# Mutating an antibody Fv against an Allobaculum HTH domain-containing protein

The surface covered by the binder combines a helical face bearing glutamates and small side chains, an adjoining proline-containing loop and a short strand. It belongs to an HTH domain-containing protein from Allobaculum, and the sequence used may represent just one of its domains. The binder is an antibody Fv of 234 residues. All structures and outcomes described here are computed, and none is measured.

Target sequence: MNRNRFSEEQMTALAANPYTKAVFPTTIKFTDEFKAEFLRLYNQGCFPREIFVKLGYDPKIIGESRMSNTAYLISQSRKRHVIKEMKWPDWKAKSGHCAKSSIR

Starting design: VH: EVQLVESGGGLVQPGGSLRLSCAASGFPFYNVIIHWVRQAPGKGLEWVASIYRGFSGTSYADSVKGRFTISADTSKNTAYLQMNSLRAEDTAVYYCAREVSYYVDDDTLIRMLLYWGQGTLVTVSS VL: DIQMTQSPSSLSASVGDRVTITCRASQSISSSLAWYQQKPGKAPKLLIYSASTLQSGVPSRFSGSRSGTDFTLTISSLQPEDFATYYCQQGYGDTPITFGQGTKVEIK

Predicted complex (target, then binder):
């Protein structure tokens, strides 16, 4: 993992995205709207990198480690909620593809 | 492409009312910070009002407090400035602008108006 | 509120001149200062933010600097398209945004 900090130009680009809640030199925080839309696309079978691109982020700025960690954290929050509710075994074996819909 | 387009300006008599709109496109319209900035003819820029925190927070310049109300409607991608009890000194071009901000360290916030609309003219005259 | 005192209010210059515009904040604002260019009939355009960071697409002849509460915009070699009015703007913390009074740069 690189110790790269965001440059001010990179932070400006990240902050311009309304899905961004706050930007710090080494950290980006996402809005609840980002997390909800991320999870929706993730459950449709989109890969994390693809989701970041669809939501307006440059993967080269975010970085692979941060994209993977974000996906893990969002999924972990969802699993906690699902486990609390779920009484039936999962039936799904998802080979889903990211839908090419009019998301904008 | 991010765009902000103001509308609703015009000629109005003193004491009258007018509602300005700022239509946004090219980005999701929620959790953004919108400002209204005005410029009287031949004069400088004056901040008027802001809406933030998912449109639950507002602030106003003393010169317009109690007369102007800023609001936003996420479903219409539009921010509004309701102007009541208008005075001659409210005559100006009104810009909407979107703030972009980030932290350079834990305590230092950098704030700038990165995107501006073209402005809409409000003339308050008898 | 934080006052921004901008000087000069206007200046005349020729193409190729070095131009310097200053803003002084009434209190510390750290590096939370932006510079805007405005041409007649147009909205302001962001040039510099964070005191010295050049916005994307802005020519490198523009630069900004800070010394304490004093901020400077410099145009190293004035071009015909640079004749405009320039504003500084502070955005410190949660304070209301405030602008300098503006500096009109005119053809000599």
């Amino acid at each position: 993992m690189n110790r790269n900090r965001f440059s001010e130009e990179q932070m400006t680009a990240l902050a311009a995205n309304p899905y961004t809640k706050a930007v710090f030199p080494t950290t980006i925080k996402f809005t609840d709207e980002f997390k909800a839309e991320f999870l929706r696309l993730y459950n449709q079978g989109c890969f994390p990198r693809e989701i970041f691109v669809k939501l307006g982020y440059d993967p080269k700025i975010i970085g692979e480690s941060r994209m993977s960690n974000t996906a893990y954290l969002i999924s972990q929050s969802r699993k906690r909620h699902v486990i609390k509710e779920m009484k039936w075994p999962d039936w799904k074996a998802k080979s889903g593809h990211c839908a090419k819909s009019s998301i904008r | 492409e991010v765009q902000l387009v103001e509308s609703g300006g015009g000629l109005v008599q003193p004491g009258g009312s007018l509602r300005l709109s700022c239509a946004a496109s090219g980005f999701p319209f929620y959790n953004v910070i919108i400002h209204w900035v005005r410029q009287a003819p031949g004069k400088g820029l004056e901040w008027v009002a802001s809406i933030y925190r998912g449109f639950s927070g507002t602030s106003y310049a003393d010169s317009v407090k109690g007369r102007f109300t800023i609001s936003a409607d996420t479903s219409k991608n539009t921010a509004y400035l309701q102007m009541n009890s208008l005075r001659a000194e409210d005559t100006a071009v009104y810009y909407c602008a979107r703030e972009v901000s980030y932290y350079v360290d834990d305590d230092t916030l950098i704030r700038m108006l990165l995107y501006w609309g073209q402005g809409t003219l409000v003339t308050v005259s008898s | 509120d934080i006052q921004m005192t901008q000087s000069p209010s206007s200046l005349s210059a020729s193409v190729g001149d070095r131009v310097t515009i200053t803003c002084r904040a009434s209190q510390s604002i750290s590096s939370s200062l932006a510079w805007y260019q405005q041409k007649p009939g147009k909205a302001p355009k962001l040039l510099i933010y964070s005191a010295s960071t050049l916005q994307s697409g802005v020519p490198s002849r523009f630069s900004g600097s800070r010394s304490g509460t004093d901020f400077t915009l410099t145009i190293s070699s004035l071009q015909p398209e640079d004749f405009a009015t320039y504003y500084c703007q502070q955005g410190y913390g949660d304070t209301p945004i405030t602008f300098g009074q503006g500096t009109k740069v005119e053809i000599k």

Binder residues are marked HC (heavy chain) or LC (light chain), and unmarked residues belong to the target. Numbering runs sequentially along each chain. Each candidate is built on the current lead, the best design up to that point, and compared with it.

## 1. HC D107S

With HC D107S, in CDR-H3, the candidate is predicted to outperform the starting design. Neither aspartate nor serine holds a steady contact with the target, so direct contacts do not explain the gain. Elsewhere, HC P28 and HC Y30 pick up packing against W88 and M86, while HC N31 loses its hydrogen bond to E33 and HC Y102 leaves V23.

Removing a negative charge may suit a surface rich in glutamate, or may let the loop settle differently. This candidate becomes the current lead.

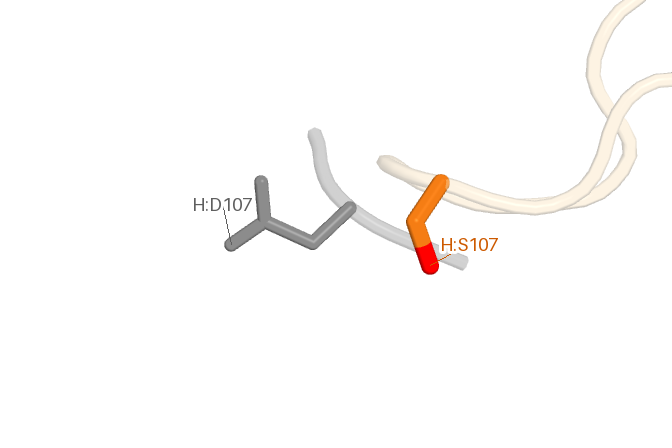
HC D107S is shown with the old side chain in gray and the new one in orange; target residues, blue in these close-ups, are too distant to be drawn here. Throughout, dashed lines are the polar contacts of just the one model drawn; the description keeps to bonds found in a majority of the models.

## 2. HC Y102T and HC V104R

When HC Y102T and HC V104R are made together in CDR-H3, predicted binding suffers severely. The tyrosine hydrogen-bonds to E8 and lies against E8, M11 and T12, whereas threonine reaches only M11. The valine also rests on E8, but arginine merely grazes F24 and P25.

HC D105 gains a salt bridge with R5, yet LC S50 loses its hydrogen bond to E8 and LC Y49 its packing on T12. A looser hold on the helix is the likely cause, although the two mutations cannot be judged separately. Neither is kept.

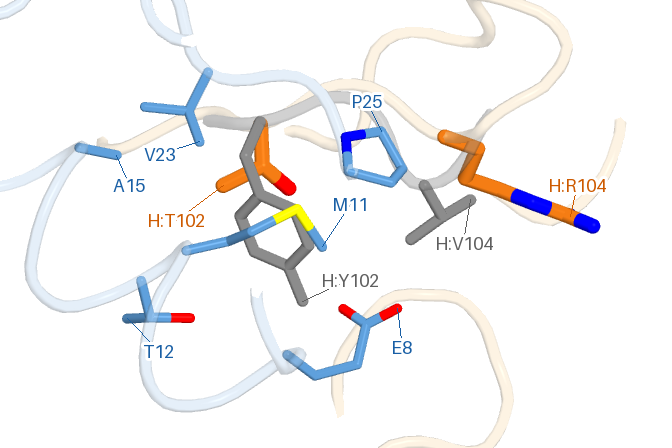
HC Y102T and HC V104R are shown with E8, M11, T12, A15, V23 and P25.

## 3. HC Y103N

For HC Y103N, also in CDR-H3, predicted binding is down. Both residues form a backbone-to-backbone hydrogen bond with V23 and touch F24, and asparagine adds a further hydrogen bond to the V23 backbone. Nearby, HC V104 loses contact with E8.

An aromatic ring probably makes a better partner for F24 than a small amide, and the extra hydrogen bond does not appear to compensate. The tyrosine stays.

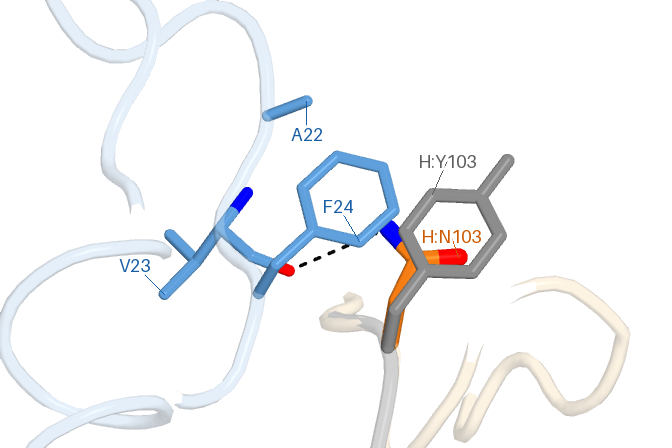
HC Y103N is shown with A22, V23 and F24.

## 4. HC P28T

Carrying HC P28T in CDR-H1, the binder is expected to perform much like the current lead. Proline sits against P18 and W88, while threonine only brushes P18. Giving up this packing has little effect, which suggests that it contributes little. The current lead is unchanged.

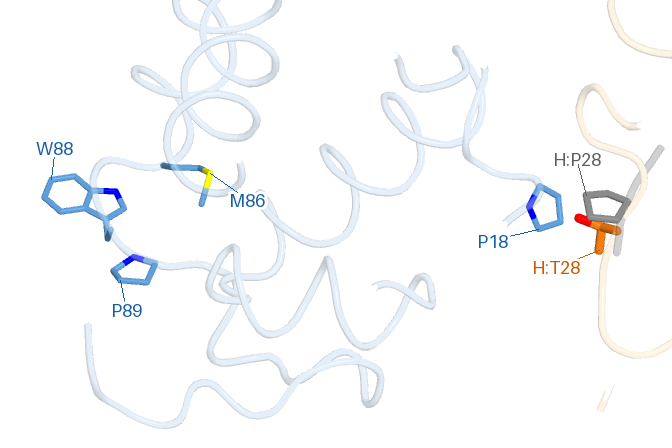
HC P28T is shown with P18, M86, W88 and P89.

## 5. HC R98L

After HC R98L, at the base of CDR-H3, modelled binding suffers. Arginine donates a hydrogen bond to the backbone of A16, where the target's helix ends. Leucine has no lasting contact with the target, and HC Y102 regains V23 without rescuing the result.

Backbone carbonyls at the end of a helix are good partners for a positively charged donor. Leucine is shorter and cannot donate, which plausibly accounts for the decline. The arginine is retained.

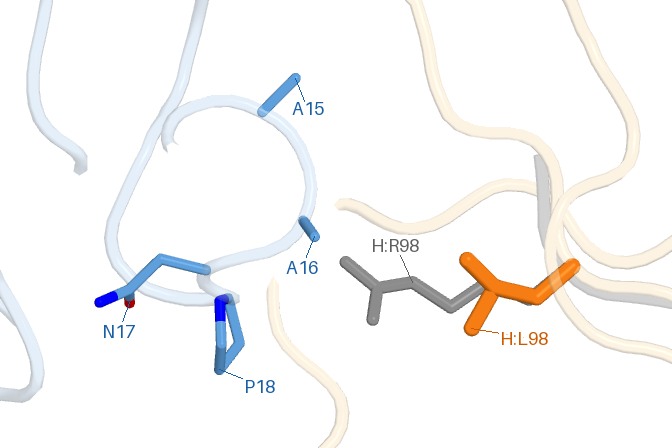
HC R98L is shown with A15, A16, N17 and P18.

## 6. LC T53I

With LC T53I, in CDR-L2, computed binding is up. Threonine touches only E9, whereas isoleucine spans E8 and E9. The hydrogen bond from HC N31 to E33 also returns.

Although glutamate ends in a charge, its stem is nonpolar, and the larger hydrophobic side chain probably covers more of these stems. The mutation joins HC D107S in the current lead.

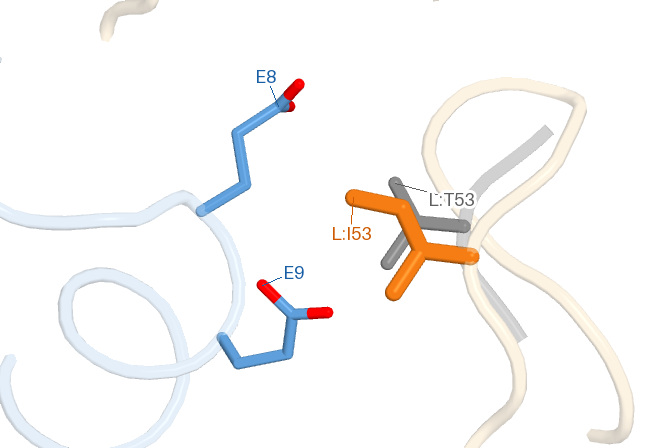
LC T53I is shown with E8 and E9.

## 7. LC Y49T and LC S50A

The candidate combining LC Y49T and LC S50A is predicted to underperform the current lead. LC Y49, a framework residue beside CDR-L2, packs against T12 and hydrogen-bonds to it, while LC S50 hydrogen-bonds to E8. Neither replacement keeps a steady contact. LC I53 also slips off E9, and HC V104 off E8.

Threonine is presumably too short to stand in for tyrosine, and alanine has no hydroxyl. The share of each in the loss is unresolved, and both are dropped.

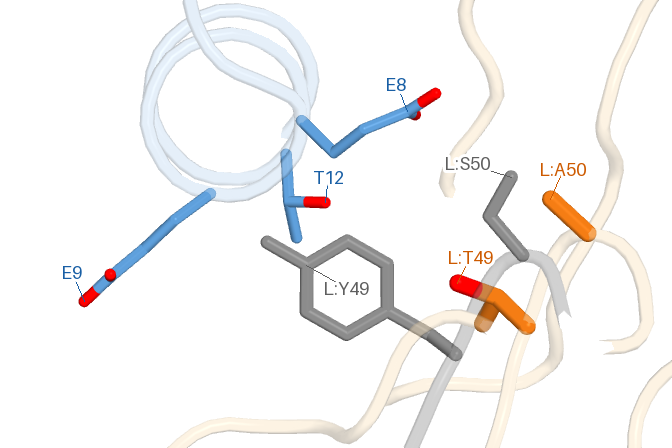
LC Y49T and LC S50A are shown with E8, E9 and T12.

## 8. HC F55L

With HC F55L, in CDR-H2, predicted binding is essentially unaffected. Neither side chain engages the target consistently, so the position appears to lie outside the working interface. The hydrogen bond between HC N31 and E33 disappears at no evident cost. The phenylalanine remains.

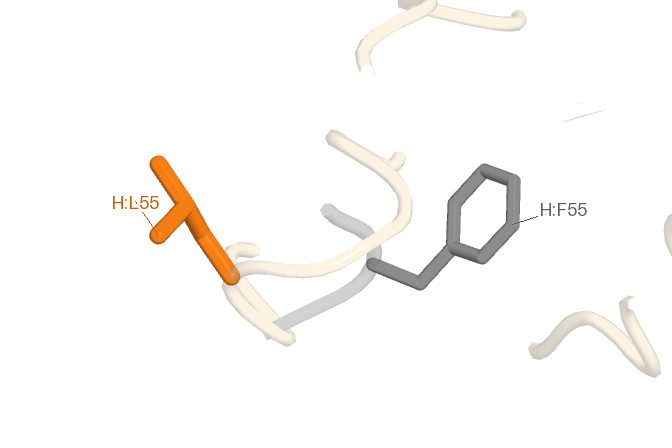
HC F55L is shown with the old binder laid onto the new pose and no target residue near enough to be drawn.

## 9. LC S50G

For LC S50G, modelled binding is down. Glycine cannot make the serine's hydrogen bond to E8, and LC I53 again loses E9, although HC M112 gains contact with T12.

This single mutation shows that the position matters even with LC Y49 intact. Both glycine and the earlier alanine lack a hydroxyl, consistent with a useful bond to E8 that may also steady the neighboring packing. The serine is kept.

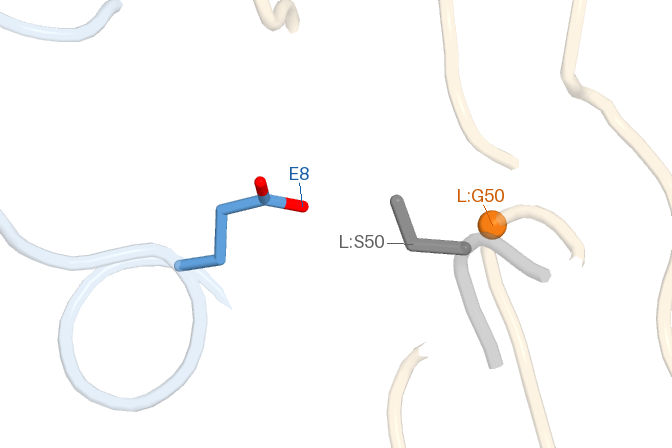
LC S50G is shown with E8.

## 10. HC F27Y and HC N31L

With HC F27Y and HC N31L together in CDR-H1, the binder is expected to outperform the current lead. At HC position 27, tyrosine keeps the phenylalanine's contact with P18 but not that with W91. At HC position 31, asparagine touches T31 and hydrogen-bonds to E33, whereas leucine nestles among P18, Y19, T31 and E33. HC R98 also gains packing against A16.

Broader nonpolar contact in place of an intermittent hydrogen bond is a plausible explanation, but the gain belongs to the pair. Both mutations enter the current lead.

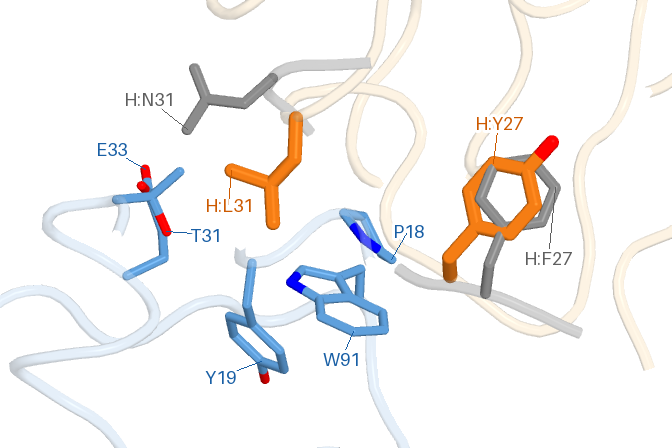
HC N31L and HC F27Y are shown with P18, Y19, T31, E33 and W91.

## 11. HC L31N and LC I53T

When HC L31N and LC I53T restore the starting residues at these positions, predicted binding suffers. Of the leucine's partners, asparagine keeps only P18, and threonine keeps E9 but gives up E8. HC V32 also loses contact with P18.

The result supports hydrophobic packing at these sites, though it does not isolate either one. Leucine and isoleucine stay in place.

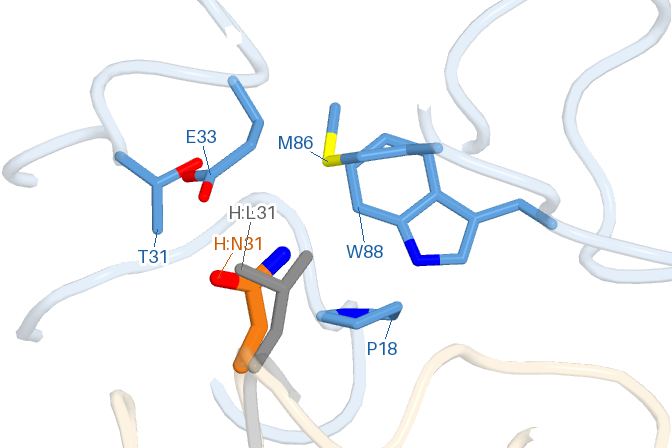
HC L31N is shown with P18, T31, E33, M86 and W88, with the old binder laid onto the new pose.

## 12. HC V100Y and HC S101H

For HC V100Y with HC S101H, in CDR-H3, computed binding is sharply down. In the current lead, valine rests on A15 and A16, and serine lightly touches A15 and V23. The candidate cannot be placed reliably on the target, so its contacts are unknown.

Alanines let a partner approach the helix closely, and bulky rings may not fit the space available. Either mutation could be responsible, and neither is carried forward.

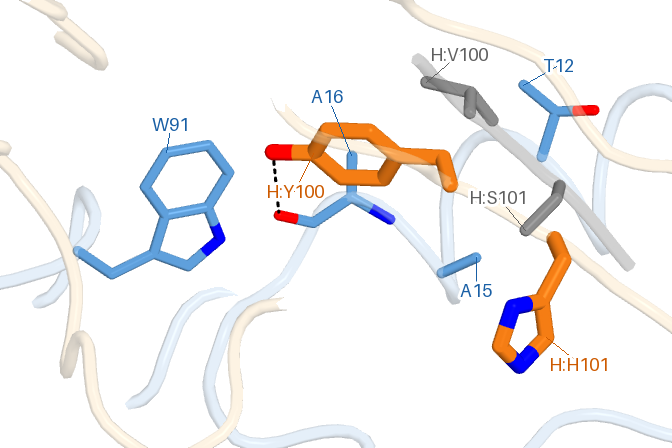
HC V100Y and HC S101H are shown with T12, A15, A16 and W91.

## 13. HC L114Y and LC Y49W

The binder with HC L114Y and LC Y49W is predicted to underperform the current lead. In CDR-H3, the leucine only skims A16, while the new tyrosine packs against T12. On the light chain, tryptophan preserves both the packing and the hydrogen bond with T12 and also reaches E9.

These added contacts do not explain the decline. Crowding by larger rings around T12 is one possibility. Both mutations are discarded.

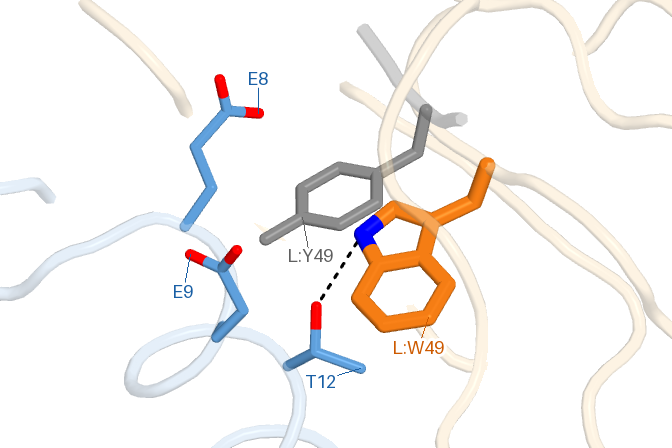
LC Y49W is shown with E8, E9 and T12.

## 14. HC V100F

With HC V100F alone, modelled binding suffers heavily. The valine's fit against A15 and A16 gives way to a complex with no dependable arrangement.

An aromatic ring here is thus enough to cause a large predicted loss without any change at HC S101. Together with the tyrosine variant, this points to a tight limit on size. The valine is retained.

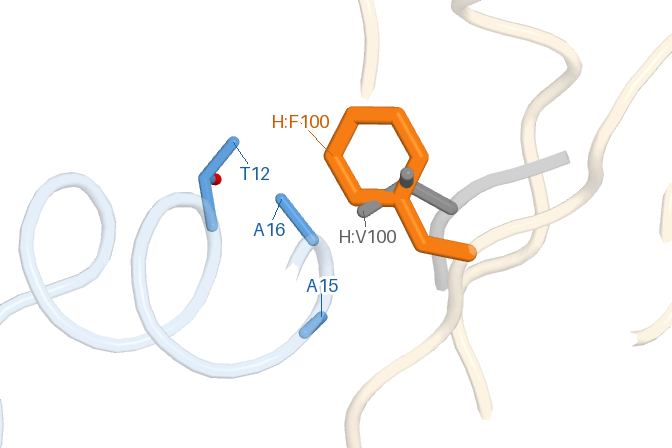
HC V100F is shown with T12, A15 and A16.

## 15. HC R98K and LC I53V

For HC R98K with LC I53V, predicted binding is down by a wide margin. Arginine hydrogen-bonds to the backbones of A15 and A16 and packs against A16, whereas lysine makes only glancing contact with them. Valine keeps the isoleucine's contacts with E8 and E9.

The contacts point toward the lysine, though a cost from valine cannot be excluded. Considered alongside HC R98L, this suggests that the site needs the reach and branched donor group of arginine as well as its charge. Neither mutation is adopted.

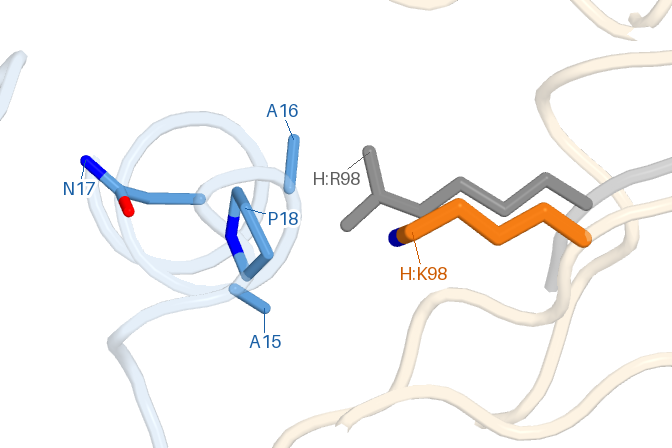
HC R98K is shown with A15, A16, N17 and P18.

## 16. HC P28Y

With HC P28Y, the candidate is expected to perform about as well as the current lead. Proline now scarcely meets P18, while tyrosine lies against K87, W88 and P89 and hydrogen-bonds to the W88 backbone. HC M112 also gains contact with T12.

As with threonine, the outcome hardly shifts, suggesting that contacts with this outlying segment add little. The proline stays.

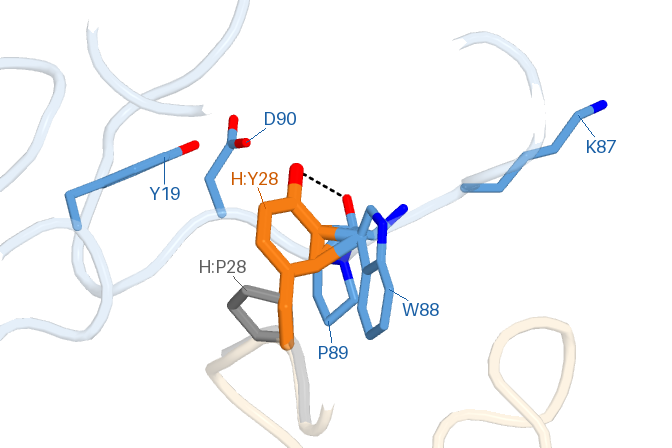
HC P28Y is shown with Y19, K87, W88, P89 and D90, with the old binder laid onto the new pose.

## Final design and what the target favors

The best design is candidate 10, which carries HC F27Y, HC N31L, HC D107S and LC T53I. It is predicted to bind far better than the starting design, and its interface is modelled with confidence.

Final design: VH: EVQLVESGGGLVQPGGSLRLSCAASGYPFYLVIIHWVRQAPGKGLEWVASIYRGFSGTSYADSVKGRFTISADTSKNTAYLQMNSLRAEDTAVYYCAREVSYYVDDSTLIRMLLYWGQGTLVTVSS VL: DIQMTQSPSSLSASVGDRVTITCRASQSISSSLAWYQQKPGKAPKLLIYSASILQSGVPSRFSGSRSGTDFTLTISSLQPEDFATYYCQQGYGDTPITFGQGTKVEIK

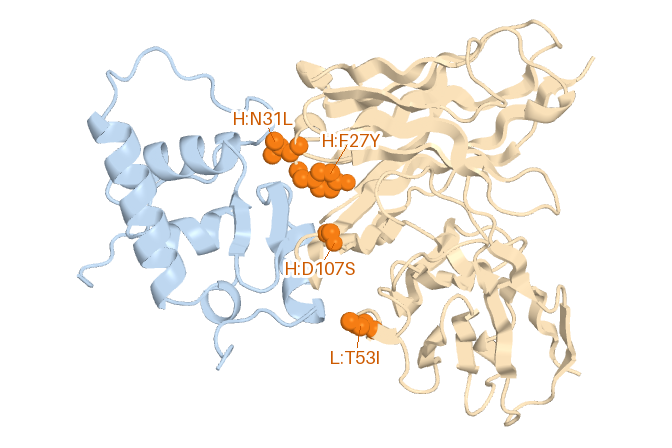
The whole final complex is shown with the target in pale blue, the binder in pale orange and the side chains that differ from the start as orange spheres.

The predictions favor a close fit along the helix from E8 to A16. Its end is best served by arginine at HC 98, bonding to the A15 and A16 backbones, and by a compact valine at HC 100. Around E8, E9 and T12, they favor a hydroxyl at LC 50 and hydrophobic isoleucine at LC 53. The tyrosines at HC 102 and LC 49 and the valine at HC 104 also appear worth keeping, though each is tested only in a pair.

Beyond the helix, the predictions favor tyrosine at HC 103 against F24, with its backbone bonded to V23. Leucine at HC 31, introduced with tyrosine at HC 27, appears to suit the patch formed by P18, Y19, T31 and E33. Serine is preferred to aspartate at HC 107, while HC 28 and HC 55 tolerate the substitutions tried.

The changes to avoid are aromatic rings at HC 100, replacement of HC R98 and removal of the groups that hydrogen-bond to E8. Added contacts alone do not reliably improve predicted binding to this target.